# Fitting a nanobody to a TIGR01244 family phosphatase

The target is a TIGR01244 family phosphatase from an Oceanospirillaceae bacterium, possibly just one domain of the protein.

Target sequence: MARSQYNIAAHIFYFGYKMAVIPVTNDFGVAPQLLAADMAAVKALGYTTVINNRPDGEPGHPSSNKDLQAAAEAEGLKYFYAPIFGMNFPAETVAEVQAILENHDKVLAFCRSGTRSVNVWARAQTADVDVAALVAPTGLILAT

Starting nanobody (VHH): EVQLVESGGGLVQAGGSLRLSCVASGITYGLLDVAWYRQPPGNERDWVATIAGRRINYADSVKGRFTVSRDNAKNTLYLQMNSLEPEDTATYYCWDDWYGIWGQGTLVTVSS

Folding the sequences together gives this model.
Amino acid sequence: MARSQYNIAAHIFYFGYKMAVIPVTNDFGVAPQLLAADMAAVKALGYTTVINNRPDGEPGHPSSNKDLQAAAEAEGLKYFYAPIFGMNFPAETVAEVQAILENHDKVLAFCRSGTRSVNVWARAQTADVDVAALVAPTGLILAT
Amino acid sequence: EVQLVESGGGLVQAGGSLRLSCVASGITYGLLDVAWYRQPPGNERDWVATIAGRRINYADSVKGRFTVSRDNAKNTLYLQMNSLEPEDTATYYCWDDWYGIWGQGTLVTVSS
């Protein structure tokens, strides 16, 4: 599989945090927790759409969903909130993410580490997509 | 029932070292997406370090001084803390993203 296509990471340094975009496909990537200030860089990297998979109320969450939405929209990014609690992926949430992926290009999804985001993405794919091959270069783990 | 239990905290002089442990019980998959956080007295929990699959990341304030590791044979997450400073004083918590749970915490006090 095209392993070399997916080893590129963009690192953006902000106060006390480092943002790393982890590409999965040409049109989809994941990231650890984003900050409001990261949204300009997300736009500059060519993304048009952000999915927030991290529930408000998790300790150590530096910004609320509301603040992140406002920051994304200020940069002209489309923004969606689809929280994932633990490794529990309700069918309704998977369907919502699937619809976002079908209707928007260049999607970046984030949670605490990127793991929940890549797992919901994998569940939203059709059976003909080799999700294991696409995720392996990221170093993140797919739940079975 | 899944539980995380931290240990290894205590009182240590500035410049000293401690090793924290977080033992997981009731887990099926091993420690796949786990982190250390700390809560200084009177403050919010701050992120310290993460292991997510093969990816390891640290907060800038601890880079070069702290090392996170895991031993999945023992279901244990470790935090080796070197060159401790008084600002490292906090209750340290482990977090497991897979189950969405915290440990109970272990107190580290760094004296000057």

The site consists mostly of loops. It includes target R112, S113 and T115, the stretch from A136 to A143, and I22, P59, G60 and M87. Numbering is sequential along each chain and follows no antibody scheme.

Every structure here is a computational estimate, as is every gain, loss or tie; nothing is measured. Each mutant is built on and compared with the incumbent, the best design so far, and substitutions always refer to the binder.

## CDR1 and CDR2 beside target I141 and L140

The first mutant, L32R, replaces a CDR1 leucine that grazes target I141. Through this substitution, predicted affinity falls sharply. No reliable pose emerges, so contacts cannot explain the loss.

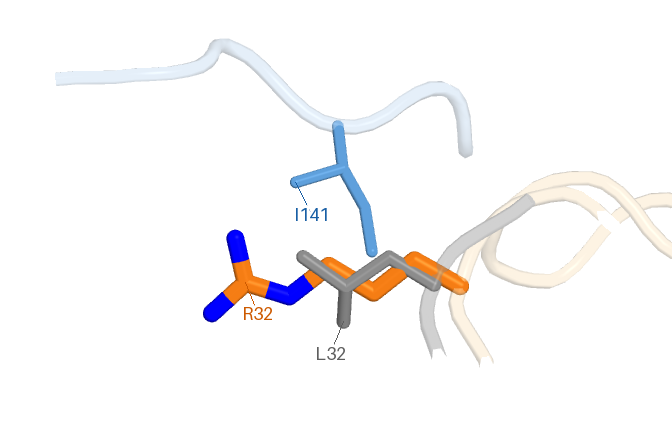
L32R beside target I141, with the old side chain gray, the new one orange and the target blue. Only one of the repeated predictions is pictured each time, with dashes for its possible hydrogen bonds; the text counts only contacts that most of the models share.

A52P changes a CDR2 alanine lying lightly against target S113, T115, G139 and L140. Our model suggests that it greatly hinders recognition. The binder cannot be placed with confidence, perhaps because proline restricts the backbone or crowds a tight spot.

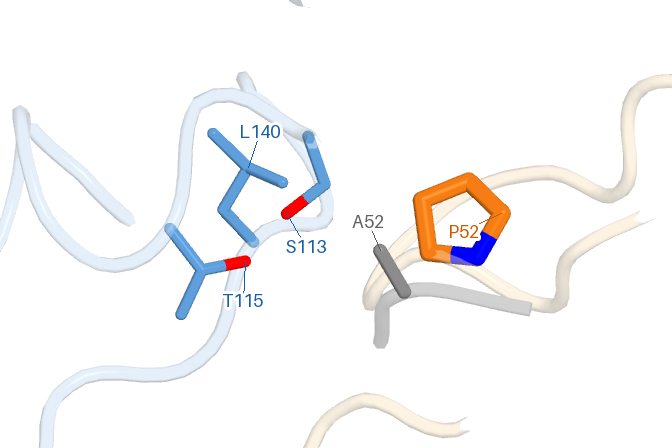
A52P laid onto the earlier pose, with target S113, T115 and L140.

## The periphery and the central loops

Y29S/Y99E replaces tyrosines in CDR1 and CDR3, neither in steady contact with the target. One would expect this mutant to bind more tightly, and it becomes the incumbent. The new residues make no lasting contact either, though binder D97 now rests against target R112. Any benefit is probably indirect, and neither substitution can be credited alone.

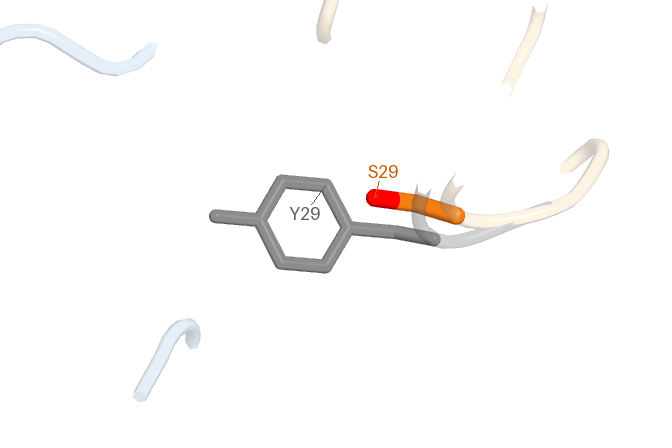
Y29S, with no target residue near enough to draw.

D33E/Y58R lengthens a CDR1 acid that forms a salt bridge with target R112 and hydrogen bonds with S113 and T115, and replaces a CDR2 tyrosine with no regular partner. With this pair, predicted binding holds about steady, so the incumbent stays. Binder E33 keeps those bonds and leans on target T115, while R58 finds no partner. Binder R45 gains a backbone hydrogen bond to target G60, but binder W95 and D97 stop packing against target R112, so gains and losses may cancel.

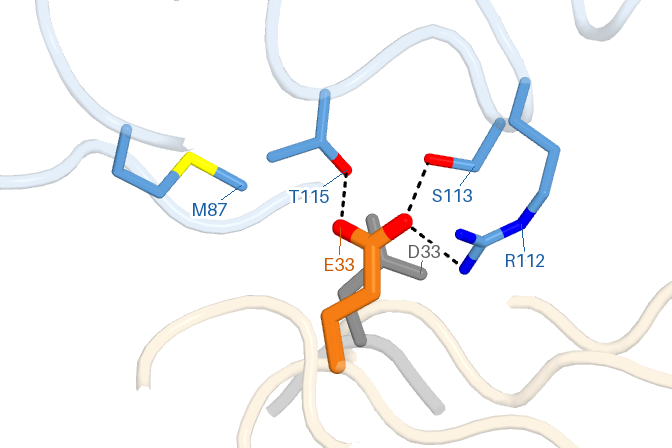
D33E with target M87, R112, S113 and T115.

R54G/W98F alters CDR2 and CDR3. Binder R54 hydrogen-bonds to the backbone of target A136 and G139, and binder W98 lies against target M87, I141 and A143. Introduced together, the substitutions leave computed affinity severely compromised. No dependable pose remains. Glycine may loosen its loop and phenylalanine may cover too little surface, but their effects are not separated.

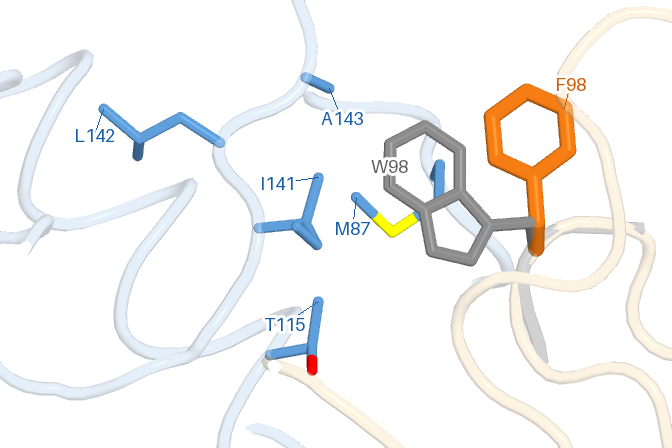
W98F laid onto the earlier pose, with target M87, T115, I141, L142 and A143.

## Around target R112 and I141

D33G/W95E removes the acid that bonds to target R112, S113 and T115, and puts an acid in place of a CDR3 tryptophan resting on that arginine. Through these changes, modelled affinity drops steeply. There is no convincing pose, suggesting that the new glutamate cannot make up for what is removed.

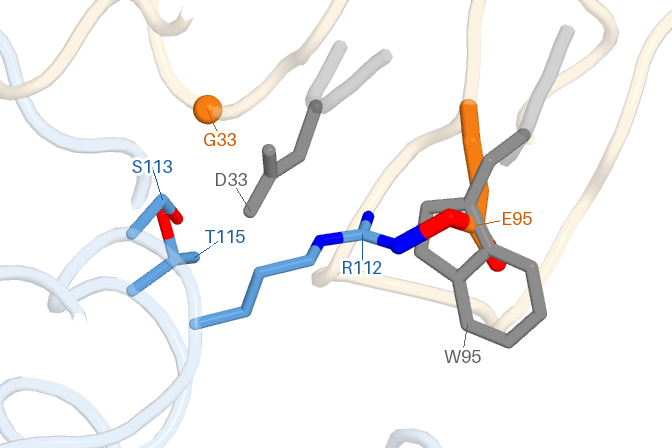
D33G/W95E with target R112, S113 and T115.

T50N replaces a CDR2 threonine that hydrogen-bonds to target R112. The model suggests that recognition suffers badly. Binder N50 only brushes target S113, although binder W95 and W98 gain packing on target P59 and T115, respectively. The lost bond to the arginine is a plausible cause: one polar side chain need not reach the same partner as another.

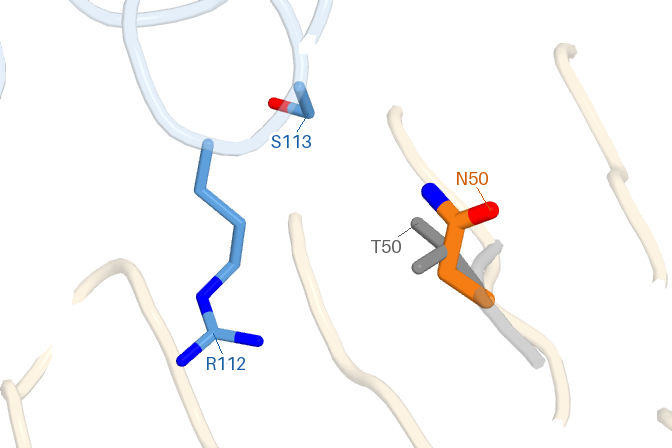
T50N with target R112 and S113.

L32R returns, now on the Y29S/Y99E background, where the leucine still just reaches target I141. One would expect weaker binding than the incumbent's. Binder R32 packs against that isoleucine, but binder D33 loses its bonds to target R112 and S113, and binder D97 its salt bridge to target R116. In this background, the packing apparently does not repay the polar losses.

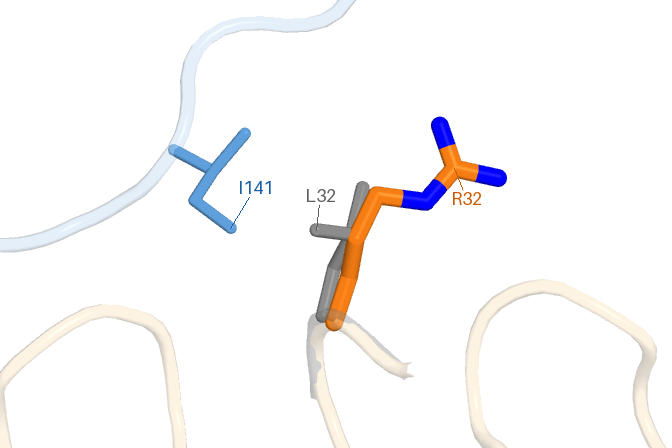
L32R next to target I141.

W95Y puts a smaller aromatic residue where tryptophan presses on target R112. With W95Y, predicted binding improves, and it is carried forward. The tyrosine only skims the arginine, while binder W98 gains packing against target T115. A smaller ring may let CDR3 settle more comfortably.

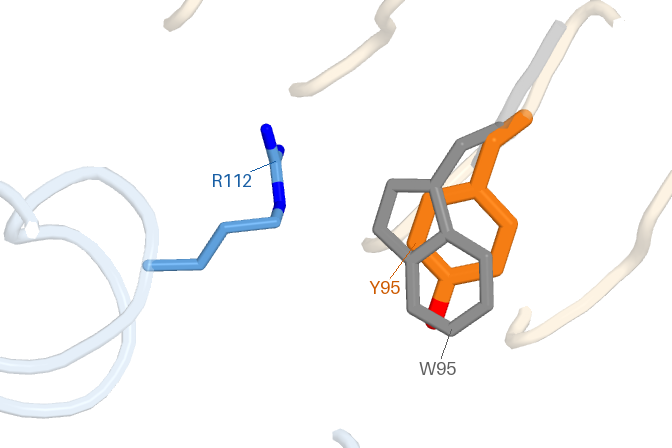
W95Y beside target R112.

## CDR2 and its neighbours

T50E puts an acid where threonine hydrogen-bonds to target R112. Introduced into the incumbent, it gives a reduced computed affinity. Binder E50 does form a salt bridge with the arginine, while a bridge from binder D60 to target K18 disappears. The contacts do not settle the cause, though burying another acid near binder D33 and D97 could be costly.

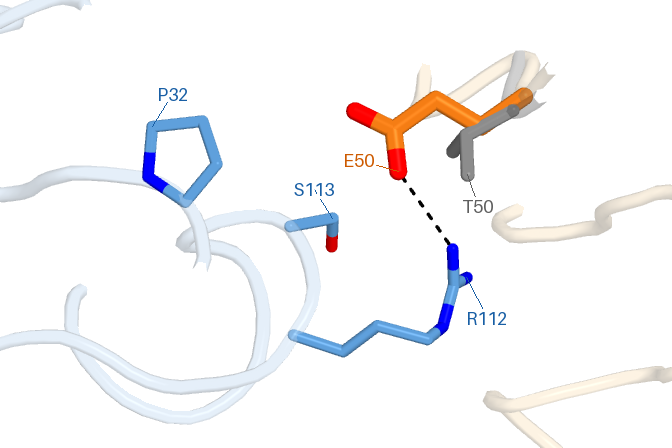
T50E with target P32, R112 and S113.

R54T/R55D replaces both CDR2 arginines. Binder R54 bonds to the backbone of target A136 and G139, while binder R55 bonds to that of target T138 and lies along I22, G139 and L140. Through this pair, predicted affinity plunges. No trustworthy pose is found; the shorter side chains probably lack arginine's reach for both packing and donating hydrogen bonds.

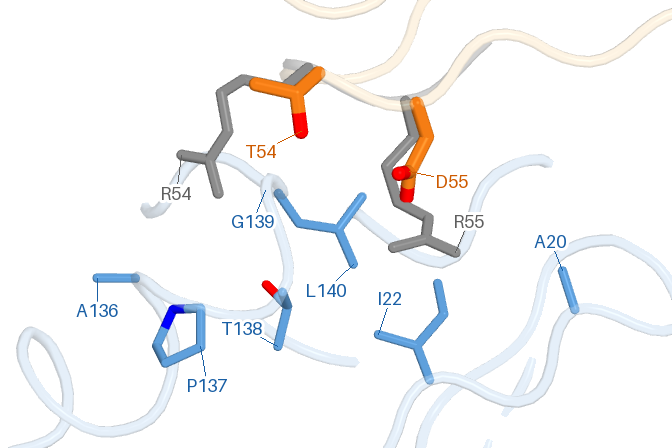
R54T/R55D laid onto the earlier pose, with target A20, I22 and A136 through L140.

L32R/T50E changes both the leucine that grazes target I141 and the threonine bonded to target R112. Our model suggests that the combination enhances recognition, and it becomes the incumbent. Binder R32 packs against target I141, and binder E50 bridges to target R112 while resting on S113. Binder D33 gives up its bonds to those two residues, and framework Y37 gains a hydrogen bond to target R112 and packing on P59.

Each substitution loses when tried singly. Plausibly, E50 takes over the salt bridge that D33 surrenders when R32 is present, while R32 offsets the added negative charge. However, L32R is never tested alone with Y95, so that background may contribute too.

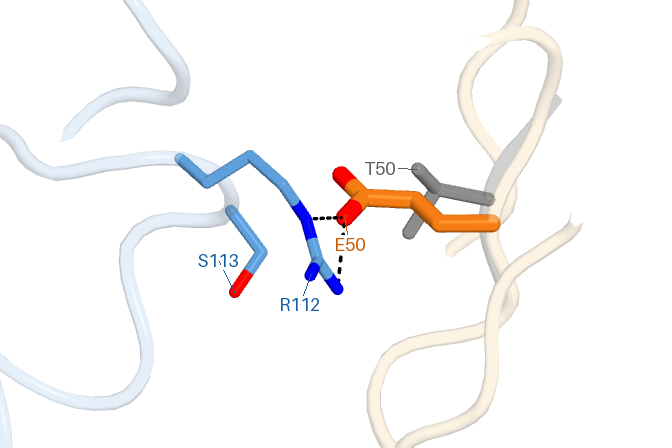
T50E with target R112 and S113.

R32D/E50T puts an acid in place of the arginine on target I141 and restores threonine where glutamate engages target R112 and S113. One would expect this mutant to bind far more weakly. Binder D32 still packs on the isoleucine, and T50 and D33 recover their earlier bonds, but Y37 loses its new contacts. The mutant differs from the previous incumbent only at position 32, which hints that an acid there is unwelcome.

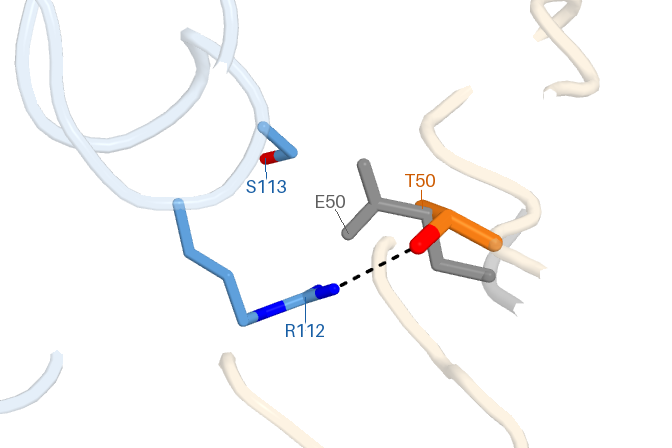
E50T with target R112 and S113.

## The loops facing target T115 and G139 to A143

D33Q neutralizes the aspartate that now packs against and hydrogen-bonds to target T115. With D33Q, modelled binding weakens. Yet glutamine keeps those contacts and adds a hydrogen bond to target S113, and binder W98 reaches target L142. The contacts do not explain the loss; negative charge near target R112 may help even without a direct bridge.

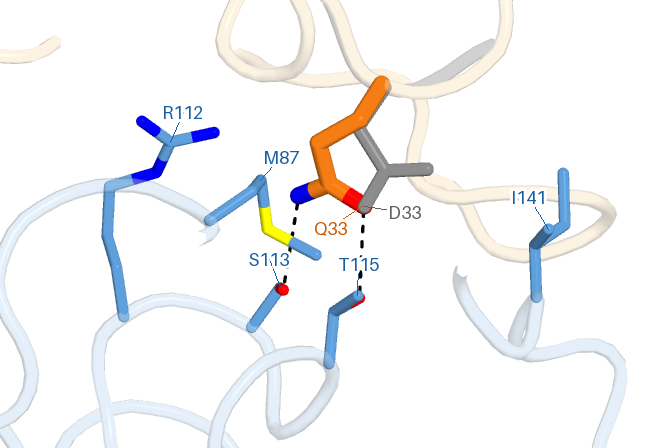
D33Q with target M87, R112, S113, T115 and I141.

G53A/Y95G enlarges a CDR2 glycine just touching target G139 and I141, and removes the ring that skims target R112. Together they give a badly compromised predicted affinity. The pose is uncertain, and either a crowded CDR2 turn or a poorly supported CDR3 could be responsible.

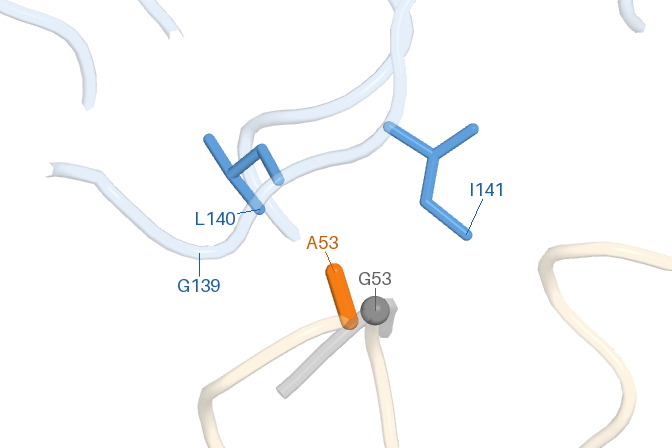
G53A laid onto the earlier pose, with target G139, L140 and I141.

A52V/W98F enlarges the alanine near target S113, T115, G139 and L140, and shrinks the tryptophan on target M87, I141 and A143. Through these substitutions, computed affinity falls a long way. Binder V52 presses on target S113, and F98 keeps the tryptophan's partners and adds target T115. However, the pose shifts, and framework Y37 and R45 lose their hold on target P59, R112 and G60. Valine's bulk may displace the binder, though neither substitution is isolated.

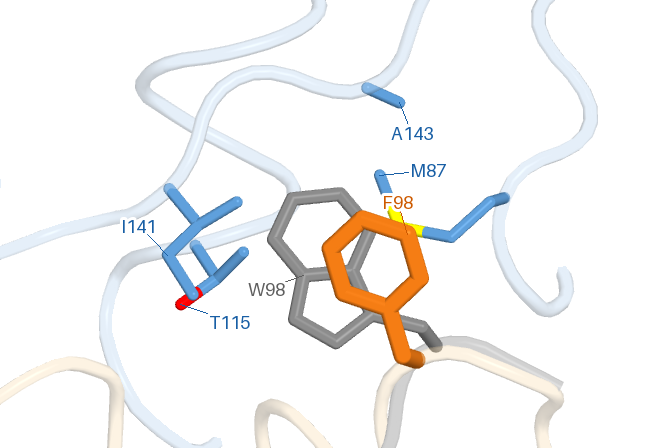
W98F with the old binder laid onto the new pose, showing target M87, T115, I141 and A143.

D33L/G53L puts leucines in place of the aspartate on target T115 and the glycine beside target G139 and I141. The model suggests that recognition is greatly hindered. No credible pose results. Leucine's side chain cannot hydrogen-bond at position 33 and may be too large at 53.

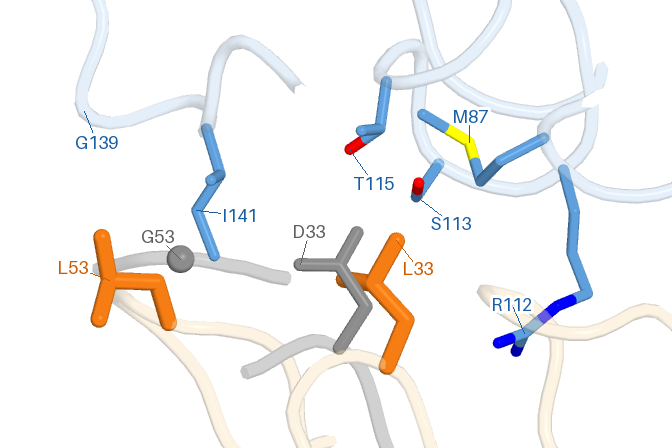
D33L/G53L with target M87, R112, S113, T115, G139 and I141.

R54G/W98F is tried on the present incumbent, where binder R54 still holds the backbone of target A136 and G139, and binder W98 covers target M87, I141 and A143. One would again expect much weaker binding. The binder has no reliable placement, so the intervening gains apparently cannot compensate for this pair.

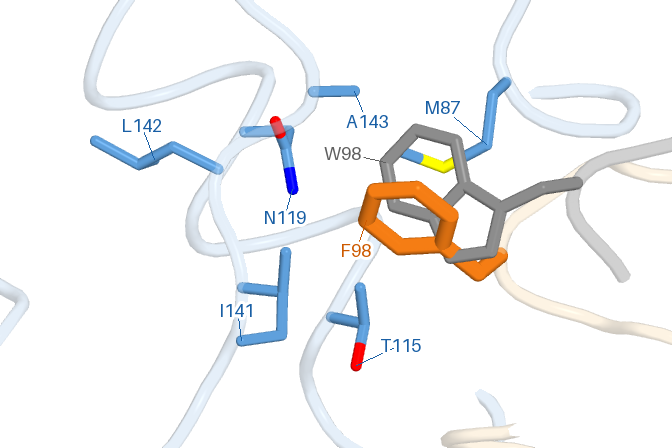
W98F with target M87, T115, N119, I141, L142 and A143.

## The whole interface

The best design overall is Y29S/L32R/T50E/W95Y/Y99E. It is predicted to bind far better than the start, with a confidently modelled interface.

Final sequence: EVQLVESGGGLVQAGGSLRLSCVASGITSGLRDVAWYRQPPGNERDWVAEIAGRRINYADSVKGRFTVSRDNAKNTLYLQMNSLEPEDTATYYCYDDWEGIWGQGTLVTVSS

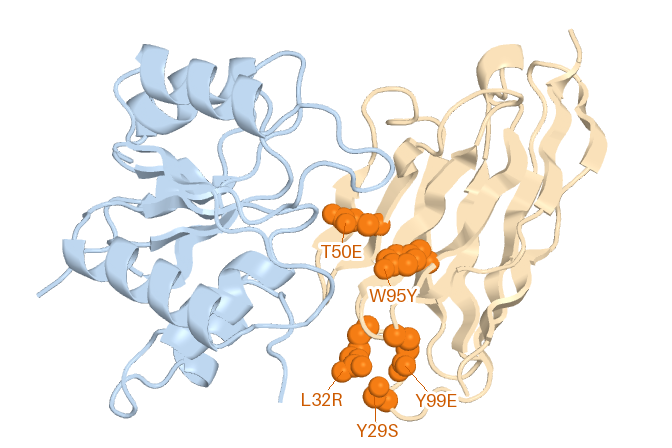
The final complex, with the target pale blue, the binder pale orange and side chains that differ from the start as orange spheres.

The predictions favor acidic and polar groups around target R112, S113 and T115. Binder E50 and D97 supply salt bridges, Y37 adds a hydrogen bond, and position 33 does best as an acid. E50 pays off only alongside R32, which rests on target I141. At binder position 95, tyrosine is preferred to tryptophan, and the peripheral pair S29/E99 is favored over the original tyrosines.

Along target A136 to A143, the favored designs keep binder R54 and R55 for backbone hydrogen bonds, small residues at 52 and 53, and W98 on the hydrophobic patch that includes target M87. Much of that evidence comes from paired substitutions. Framework Y37, R45 and W102 complete the interface at target P59 and G60.

The predictions argue against proline at binder position 52, asparagine at 50 and a neutral residue at 33. More tentatively, they disfavor an acid at 32, added bulk at 52 or 53, shortened CDR2 arginines, loss of the ring at 95 and a smaller ring at 98.